Mutating a minibinder against ribosomal protein S18-alanine N-acetyltransferase

The target was ribosomal protein S18-alanine N-acetyltransferase from Chloroflexota: MLTPPPPYRLRAMQLADLDQVLAIDRLAFPTPAKAGLYTYELTENPLAAYQVLLAGAPLVGYAGFWMLGDEAHVSTIATHPDWRGRGLGELLLLNLLYLAGDRAATLATLEVRRGNHVAQALYAKLAFEIVGERPRYYRDTGDDALILTVALSDAYYAHILAQARAALYARLAAGQRRRHL

The starting binder was: MSEYDYIIWDEEMRKEMFKELRELREELKKRPDTPENRVIMKLIEVLMEVVEEDGNGFMIKYRIYLVEKLMKMQ

All structures and effects were computed, and none was measured by experiment.

The first candidate mutated the binder's asparagine 56 to tryptophan, tyrosine 62 to leucine, leucine 66 to methionine and leucine 70 to isoleucine. What this produced was much weaker predicted binding. No reliable complex emerged, so the starting design remained the running best. In it, Tyr62 hydrogen-bonded to target His73, which a leucine side chain cannot do, and Leu66 and Leu70 lay against target Leu68.

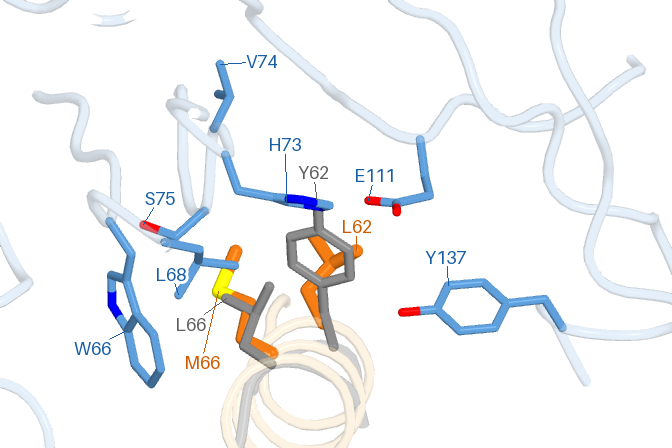
Tyrosine 62 to leucine and leucine 66 to methionine near target Trp66, Leu68 and His73, with old side chains gray, new ones orange and target residues blue. Dashes in these pictures mark polar contacts in a single prediction; the description keeps to bonds found in a majority of the models.

Changing glutamate 16 to leucine, lysine 42 to isoleucine and methionine 73 to tyrosine likely disfavored complex formation strongly. The binder could not be placed with confidence. Glu16 had formed a salt bridge with target Arg139, an ionic pairing unavailable to leucine, while Lys42 and Met73 had rested on target Tyr40 and Leu68, respectively.

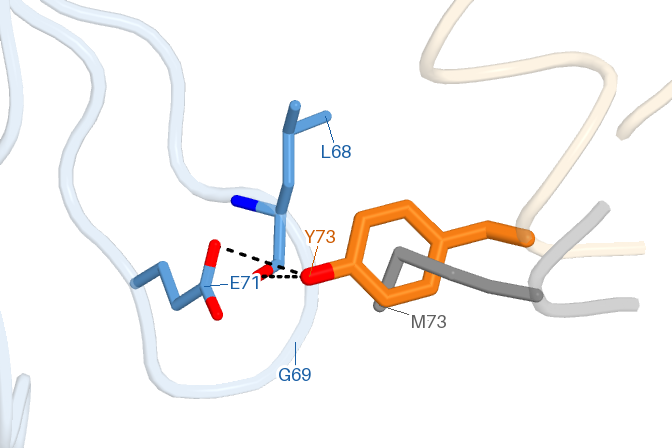
Methionine 73 to tyrosine beside target Leu68, Gly69 and Glu71.

With glutamate 16 to proline, asparagine 56 to tyrosine, lysine 69 to glutamate and methionine 73 to glycine, predicted binding deteriorated sharply versus the running best. The binding geometry was uncertain. Lys69 had paired with target Glu71, so reversing its charge may have brought repulsion. Proline and glycine also tend to destabilize helices, where both were placed.

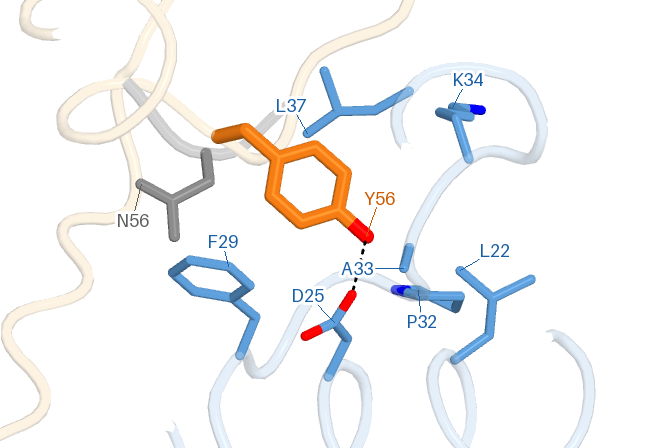
Asparagine 56 to tyrosine near target Phe29, Pro32 and Ala33.

For asparagine 56 to valine, lysine 61 to tyrosine, arginine 63 to lysine and leucine 66 to phenylalanine, the predicted binding outlook was strongly negative. No dependable model of the complex resulted. Arg63 had formed a salt bridge with target Glu41 and a hydrogen bond with target Tyr50. Lysine kept the charge, but that did not suffice in this combination.

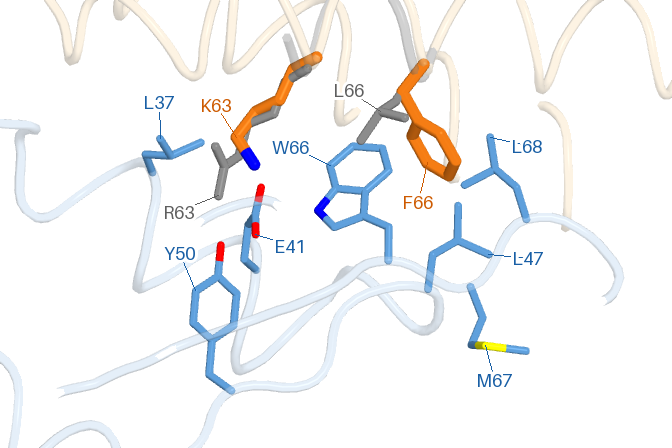
Arginine 63 to lysine and leucine 66 to phenylalanine, overlaid on the earlier pose near target Glu41, Tyr50 and Trp66.

The next candidate carried glutamate 16 to tryptophan, leucine 43 to arginine, glycine 55 to histidine and arginine 63 to valine. Its modelled interaction with the target suffered greatly, leaving no trustworthy placement. Leu43 had nestled against target Tyr40, Asn45 and Trp66, a largely aromatic patch where a charge may be costly to bury. The salt bridges of Glu16 and Arg63 were also forfeited.

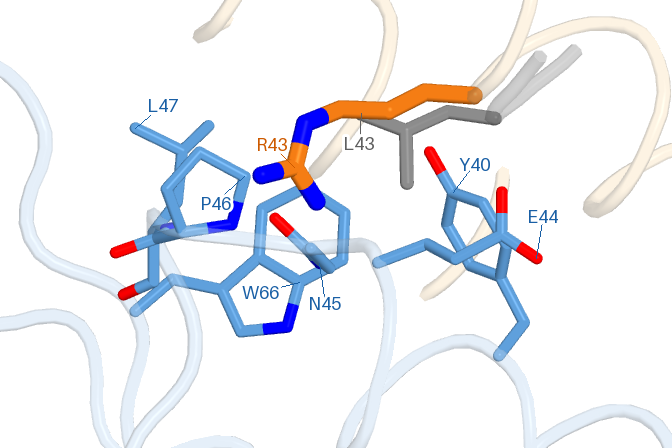
Leucine 43 to arginine, overlaid on the earlier pose near target Tyr40, Asn45 and Trp66.

Together, aspartate 5 to tryptophan, glutamate 12 to glutamine and leucine 47 to isoleucine were predicted to be unfavorable for binding. Asp5 had hydrogen-bonded to target Asn116 and the backbone of target Arg113, whereas tryptophan only leaned on target Phe29 and Val112. Neutral Gln12 lost the salt bridge to target Arg139, and position 47 contributed little either way. The added nonpolar contact apparently did not repay the lost polar bonds.

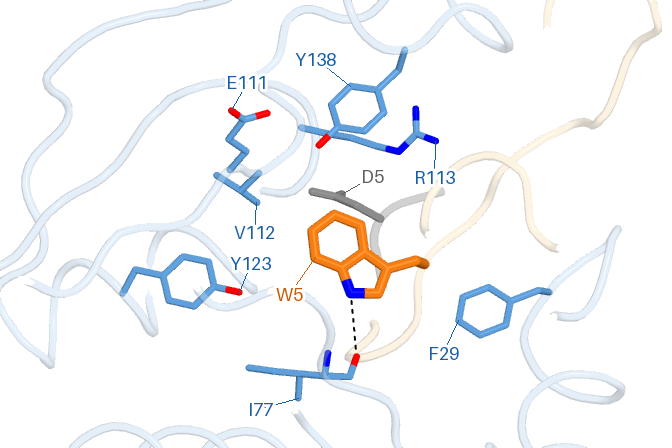
Aspartate 5 to tryptophan among target Phe29, Val112 and Arg113.

What valine 39 to aspartate, glycine 57 to leucine and lysine 69 to phenylalanine produced was far weaker predicted binding. The model settled on no credible arrangement. Val39 had touched target Pro46, a poor partner for a carboxylate, and phenylalanine could not replace the ionic link from Lys69 to target Glu71.

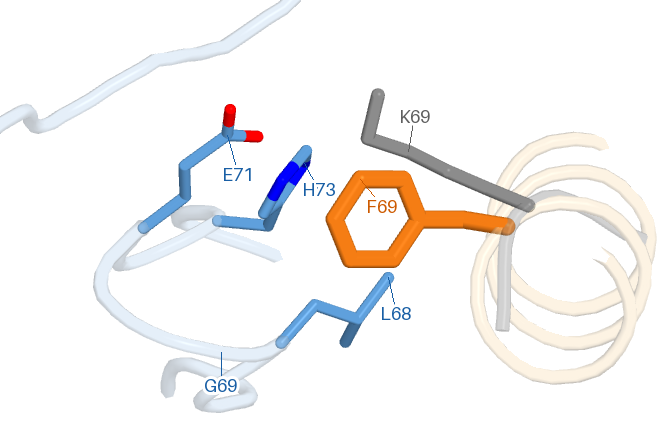
Lysine 69 to phenylalanine, overlaid on the earlier pose near target Leu68, Glu71 and His73.

The combination of tryptophan 9 to methionine, valine 39 to methionine, valine 50 to leucine and glycine 55 to alanine likely favored complex formation, and it became the running best. Met39 kept the backbone hydrogen bond to target Tyr40 and extended its reach from target Pro46 to Asn45 and Leu47. Leu50 added target Lys34 to its contact with Leu37. Ala55 gave up a backbone hydrogen bond to target Thr31, and Met9 had no stable partner. The longer nonpolar side chains at 39 and 50 plausibly covered the surface better, though neither was tested alone.

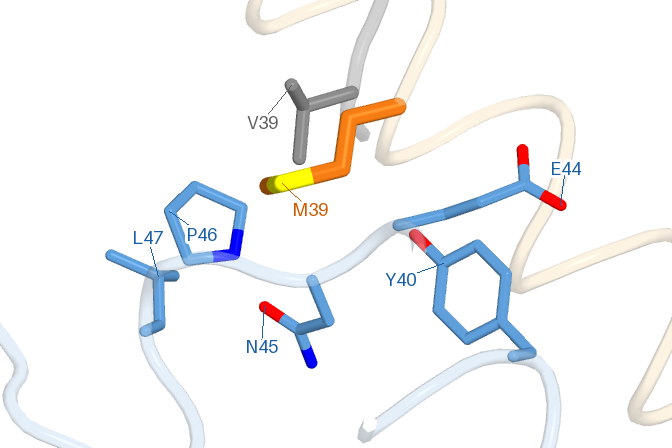
Valine 39 to methionine beside target Tyr40, Asn45, Pro46 and Leu47.

With tyrosine 4 to glycine, lysine 61 to methionine and tyrosine 65 to threonine, predicted binding held about steady, and the running best was retained. Gly4 traded the ring's contacts with target Phe29, Ile77, Ala78 and Arg84 for a backbone hydrogen bond to target Arg113. Binder Met1 settled against target Phe29, Ser75 and Thr76, perhaps compensating. Met61 still touched target Tyr137, but Thr65 only grazed target Arg134.

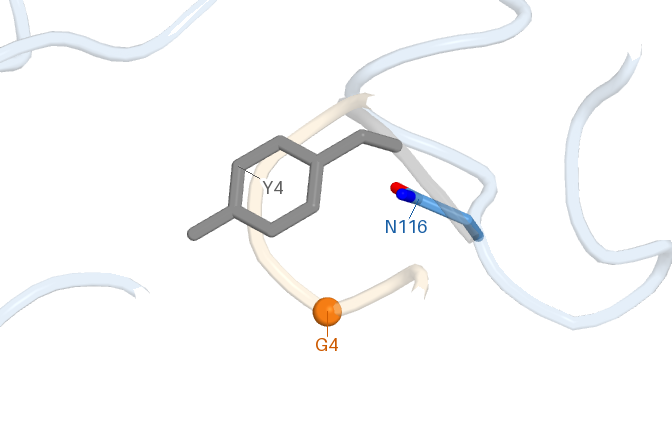
Tyrosine 4 to glycine near target Asn116, with the old binder overlaid on the new pose.

For tyrosine 4 to glycine, lysine 61 to methionine and arginine 63 to phenylalanine, the predicted binding outlook was positive, and this candidate became the running best. Phe63 surrendered arginine's bonds to target Glu41 and Tyr50 but lay against target Leu37, Glu41, Trp66 and Ser75. Met61 added target Arg136, and binder Met1 again bonded to the backbone of target Ser75. Comparison with the preceding candidate suggested that an aromatic ring suited position 63, although keeping Tyr65 could also explain the difference.

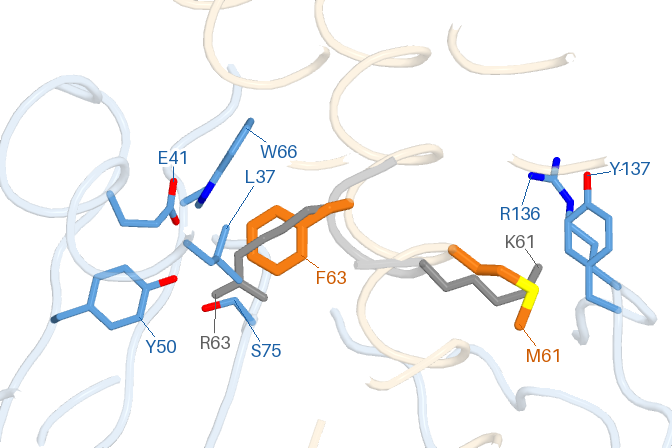
Arginine 63 to phenylalanine and lysine 61 to methionine near target Leu37, Trp66, Arg136 and Tyr137.

After valine 46 to isoleucine, tyrosine 65 to threonine and valine 67 to isoleucine, the modelled interaction suffered severely. Ile46 met target Leu37 and Tyr40 just as valine had, and position 67 stayed off the interface. Thr65 loosened its hold on target Arg134, and binder Phe63 lost target Ser75. These small shifts did not explain so large a drop, particularly as Thr65 had appeared earlier in a neutral candidate.

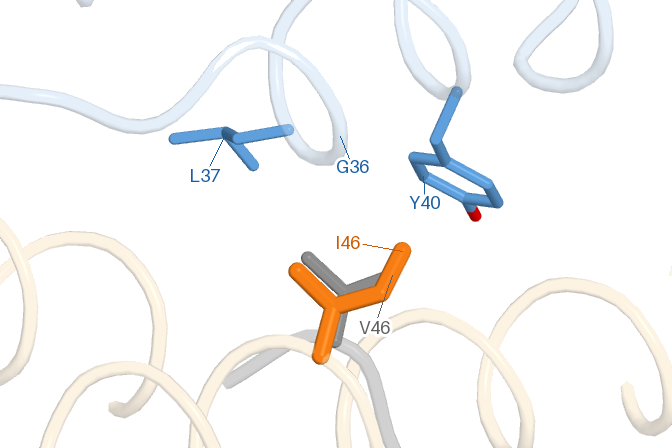
Valine 46 to isoleucine beside target Gly36, Leu37 and Tyr40.

Isoleucine 40 to tyrosine, asparagine 56 to serine, phenylalanine 63 to leucine and glutamate 68 to asparagine were jointly predicted to be very unfavorable for binding. No convincing complex was obtained. Positions 40 and 68 had contributed little direct contact, so the likelier causes were the missing ring beside target Trp66 or the shorter side chain beside target Thr31 at position 56.

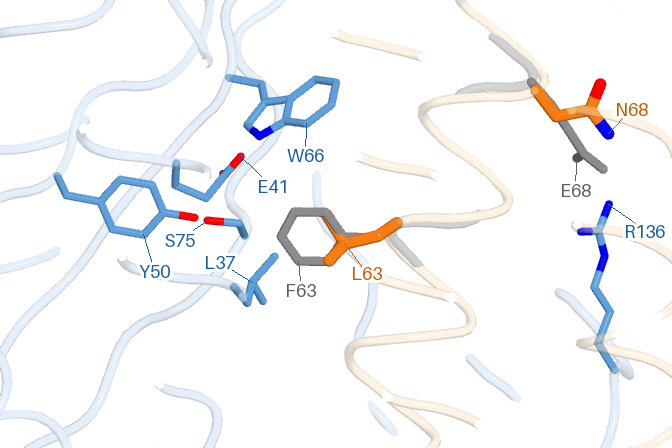
Phenylalanine 63 to leucine and glutamate 68 to asparagine, overlaid on the earlier pose near target Leu37, Trp66 and Arg136.

What glutamate 36 to isoleucine, valine 46 to isoleucine and valine 67 to isoleucine produced was much weaker predicted binding. The binder's placement became unreliable. Of these residues, only Val46 had consistently touched the target, at Leu37 and Tyr40. An extra methyl group might have crowded that site or the binder's own helices, but the contacts did not establish this.

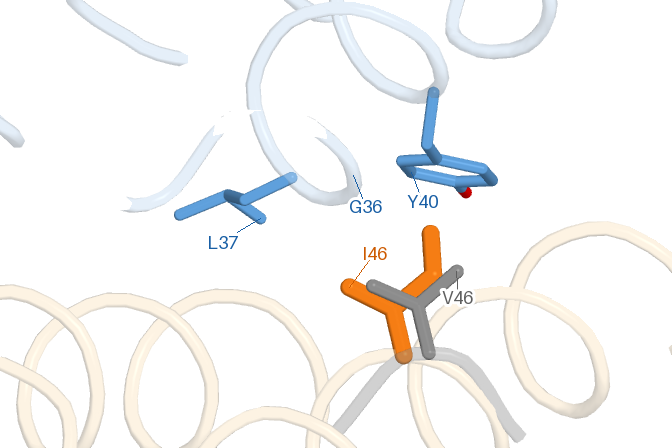
Valine 46 to isoleucine, overlaid on the earlier pose near target Leu37 and Tyr40.

Combining valine 46 to isoleucine, glutamate 53 to aspartate and valine 67 to isoleucine likely disfavored complex formation heavily. The complex was again poorly defined. Glu53 had merely brushed target Pro32. Suspicion therefore fell on the recurring isoleucines at 46 and 67, which were never tested apart.

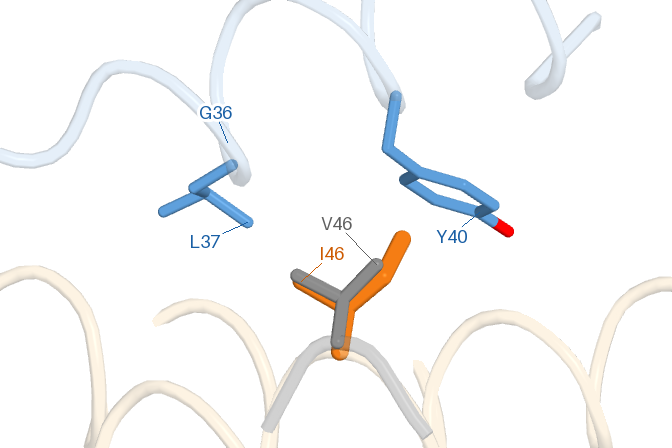
Valine 46 to isoleucine, superimposed on the earlier pose beside target Gly36, Leu37 and Tyr40.

With isoleucine 8 to valine, leucine 43 to methionine, phenylalanine 58 to proline and tyrosine 65 to phenylalanine, predicted binding fell far below the running best. Phe58 had touched target Glu111, Val112, Arg113, Tyr138 and Ala145, whereas proline reached only Tyr138. Met43 and Phe65 kept their predecessors' partners, and position 8 was peripheral. Replacing a well-surrounded ring with a residue that can distort a helix was the most plausible cause.

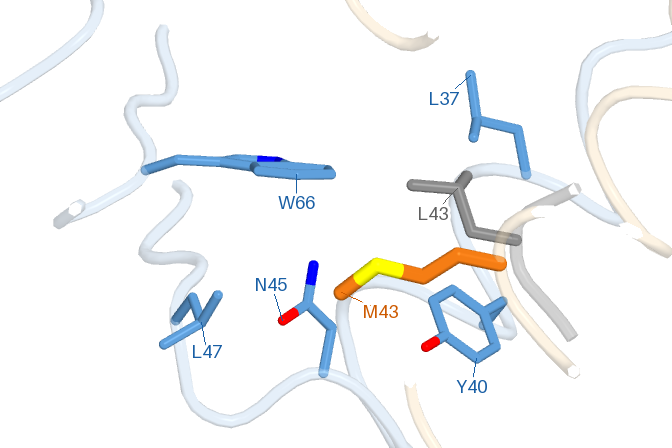
Leucine 43 to methionine near target Tyr40 and Trp66.

For serine 2 to asparagine, isoleucine 8 to methionine, glutamate 12 to histidine and aspartate 54 to glutamate, the predicted binding outlook was roughly neutral, and the running best stood. Asn2 exchanged a hydrogen bond to target Asn116 for contact with target Ala119, His12 lost the salt bridge to target Arg139, and Met8 remained marginal. The longer Glu54 hydrogen-bonded to the backbone of target Ala33 and Lys34, possibly offsetting the losses.

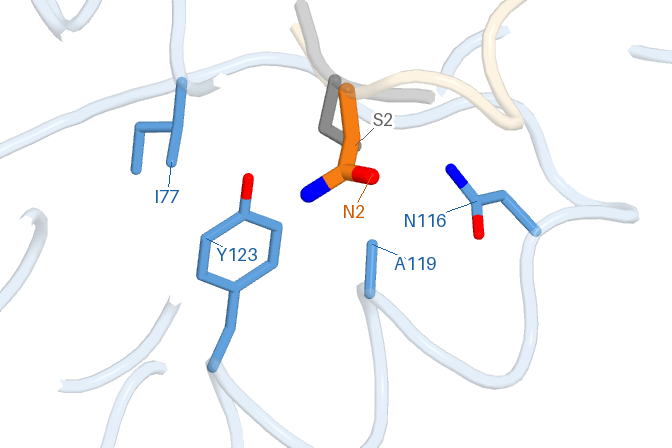
Serine 2 to asparagine near target Asn116 and Ala119.

With aspartate 5 to alanine, leucine 43 to isoleucine and aspartate 54 to threonine, the modelled interaction suffered badly. The binder shifted on the target. Ala5 lost all of aspartate's contacts, and binder Met1, Glu3 and Tyr6 lost backbone hydrogen bonds too, suggesting that Asp5 helped anchor this segment. Ile43 kept target Tyr40 but lost target Trp66, while Thr54 hardly reached the target.

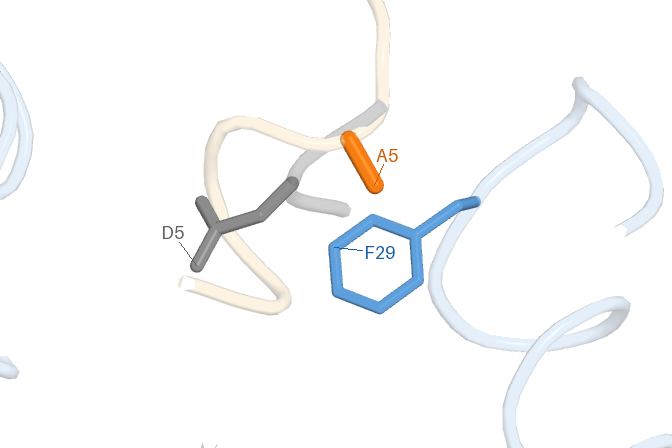
Aspartate 5 to alanine near target Phe29, with the old binder overlaid on the new pose.

Glutamate 12 to arginine, methionine 13 to isoleucine, glutamate 16 to tyrosine and tyrosine 62 to phenylalanine were together predicted to be highly unfavorable for binding. Positions 12 and 16 both lost their salt bridges to target Arg139, which Arg12 may also have repelled. Ile13 moved from target Tyr137 to Tyr138. Phe62 stayed against target Ser75 and Glu111 but lacked the hydroxyl for a hydrogen bond to the backbone of target Val74.

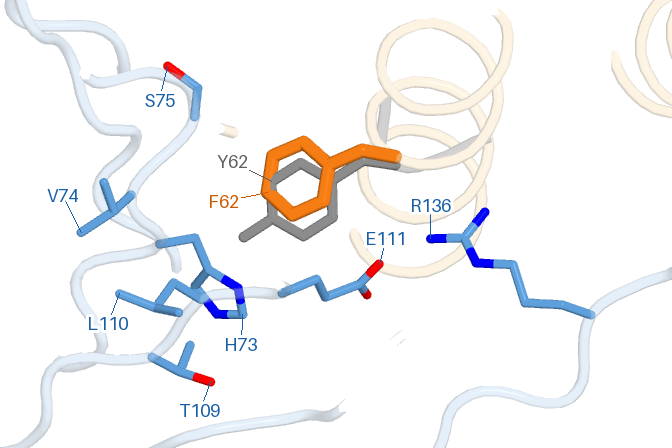
Tyrosine 62 to phenylalanine near target Val74, Ser75 and Glu111.

The best design overall carried tyrosine 4 to glycine, tryptophan 9 to methionine, valine 39 to methionine, valine 50 to leucine, glycine 55 to alanine, lysine 61 to methionine and arginine 63 to phenylalanine. Its predicted binding was far better than that of the start, and its interface was modelled with confidence.

Its sequence was: MSEGDYIIMDEEMRKEMFKELRELREELKKRPDTPENRMIMKLIEVLMELVEEDANGFMIMYFIYLVEKLMKMQ

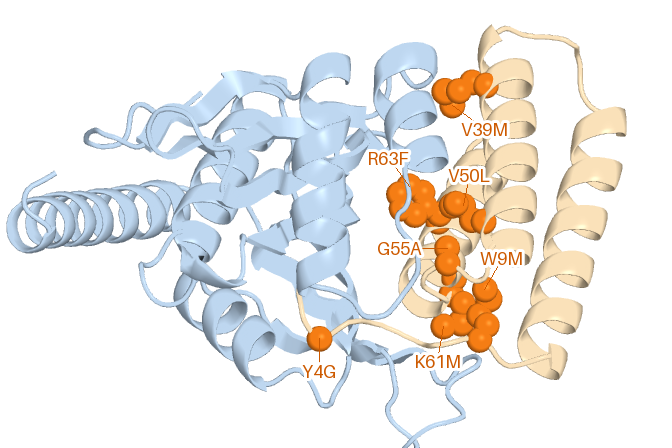
The final complex, with the target pale blue, the binder pale orange and side chains differing from the start as orange spheres.

The predictions favored nonpolar binder side chains over the target surface around Leu37, Tyr40, Pro46, Trp66 and Leu68: Met39, Leu43, Val46, Leu50, Phe63, Leu66, Leu70 and Met73. They also favored the ring of binder Phe58 near target Val112 and Tyr138, Met61 against target Tyr137, and Tyr62 with its hydroxyl available to the target backbone. The preferred polar anchors were binder Asp5 at target Arg113 and Asn116, Glu16 and the more dispensable Glu12 at target Arg139, and Lys69 at target Glu71.

Because mutations always came in groups, the cautions remain inferences. The predictions argued against removing those anchors, replacing binder Asn56, putting proline in the helices, placing charges at binder positions 39 or 43, and pairing isoleucines at binder positions 46 and 67.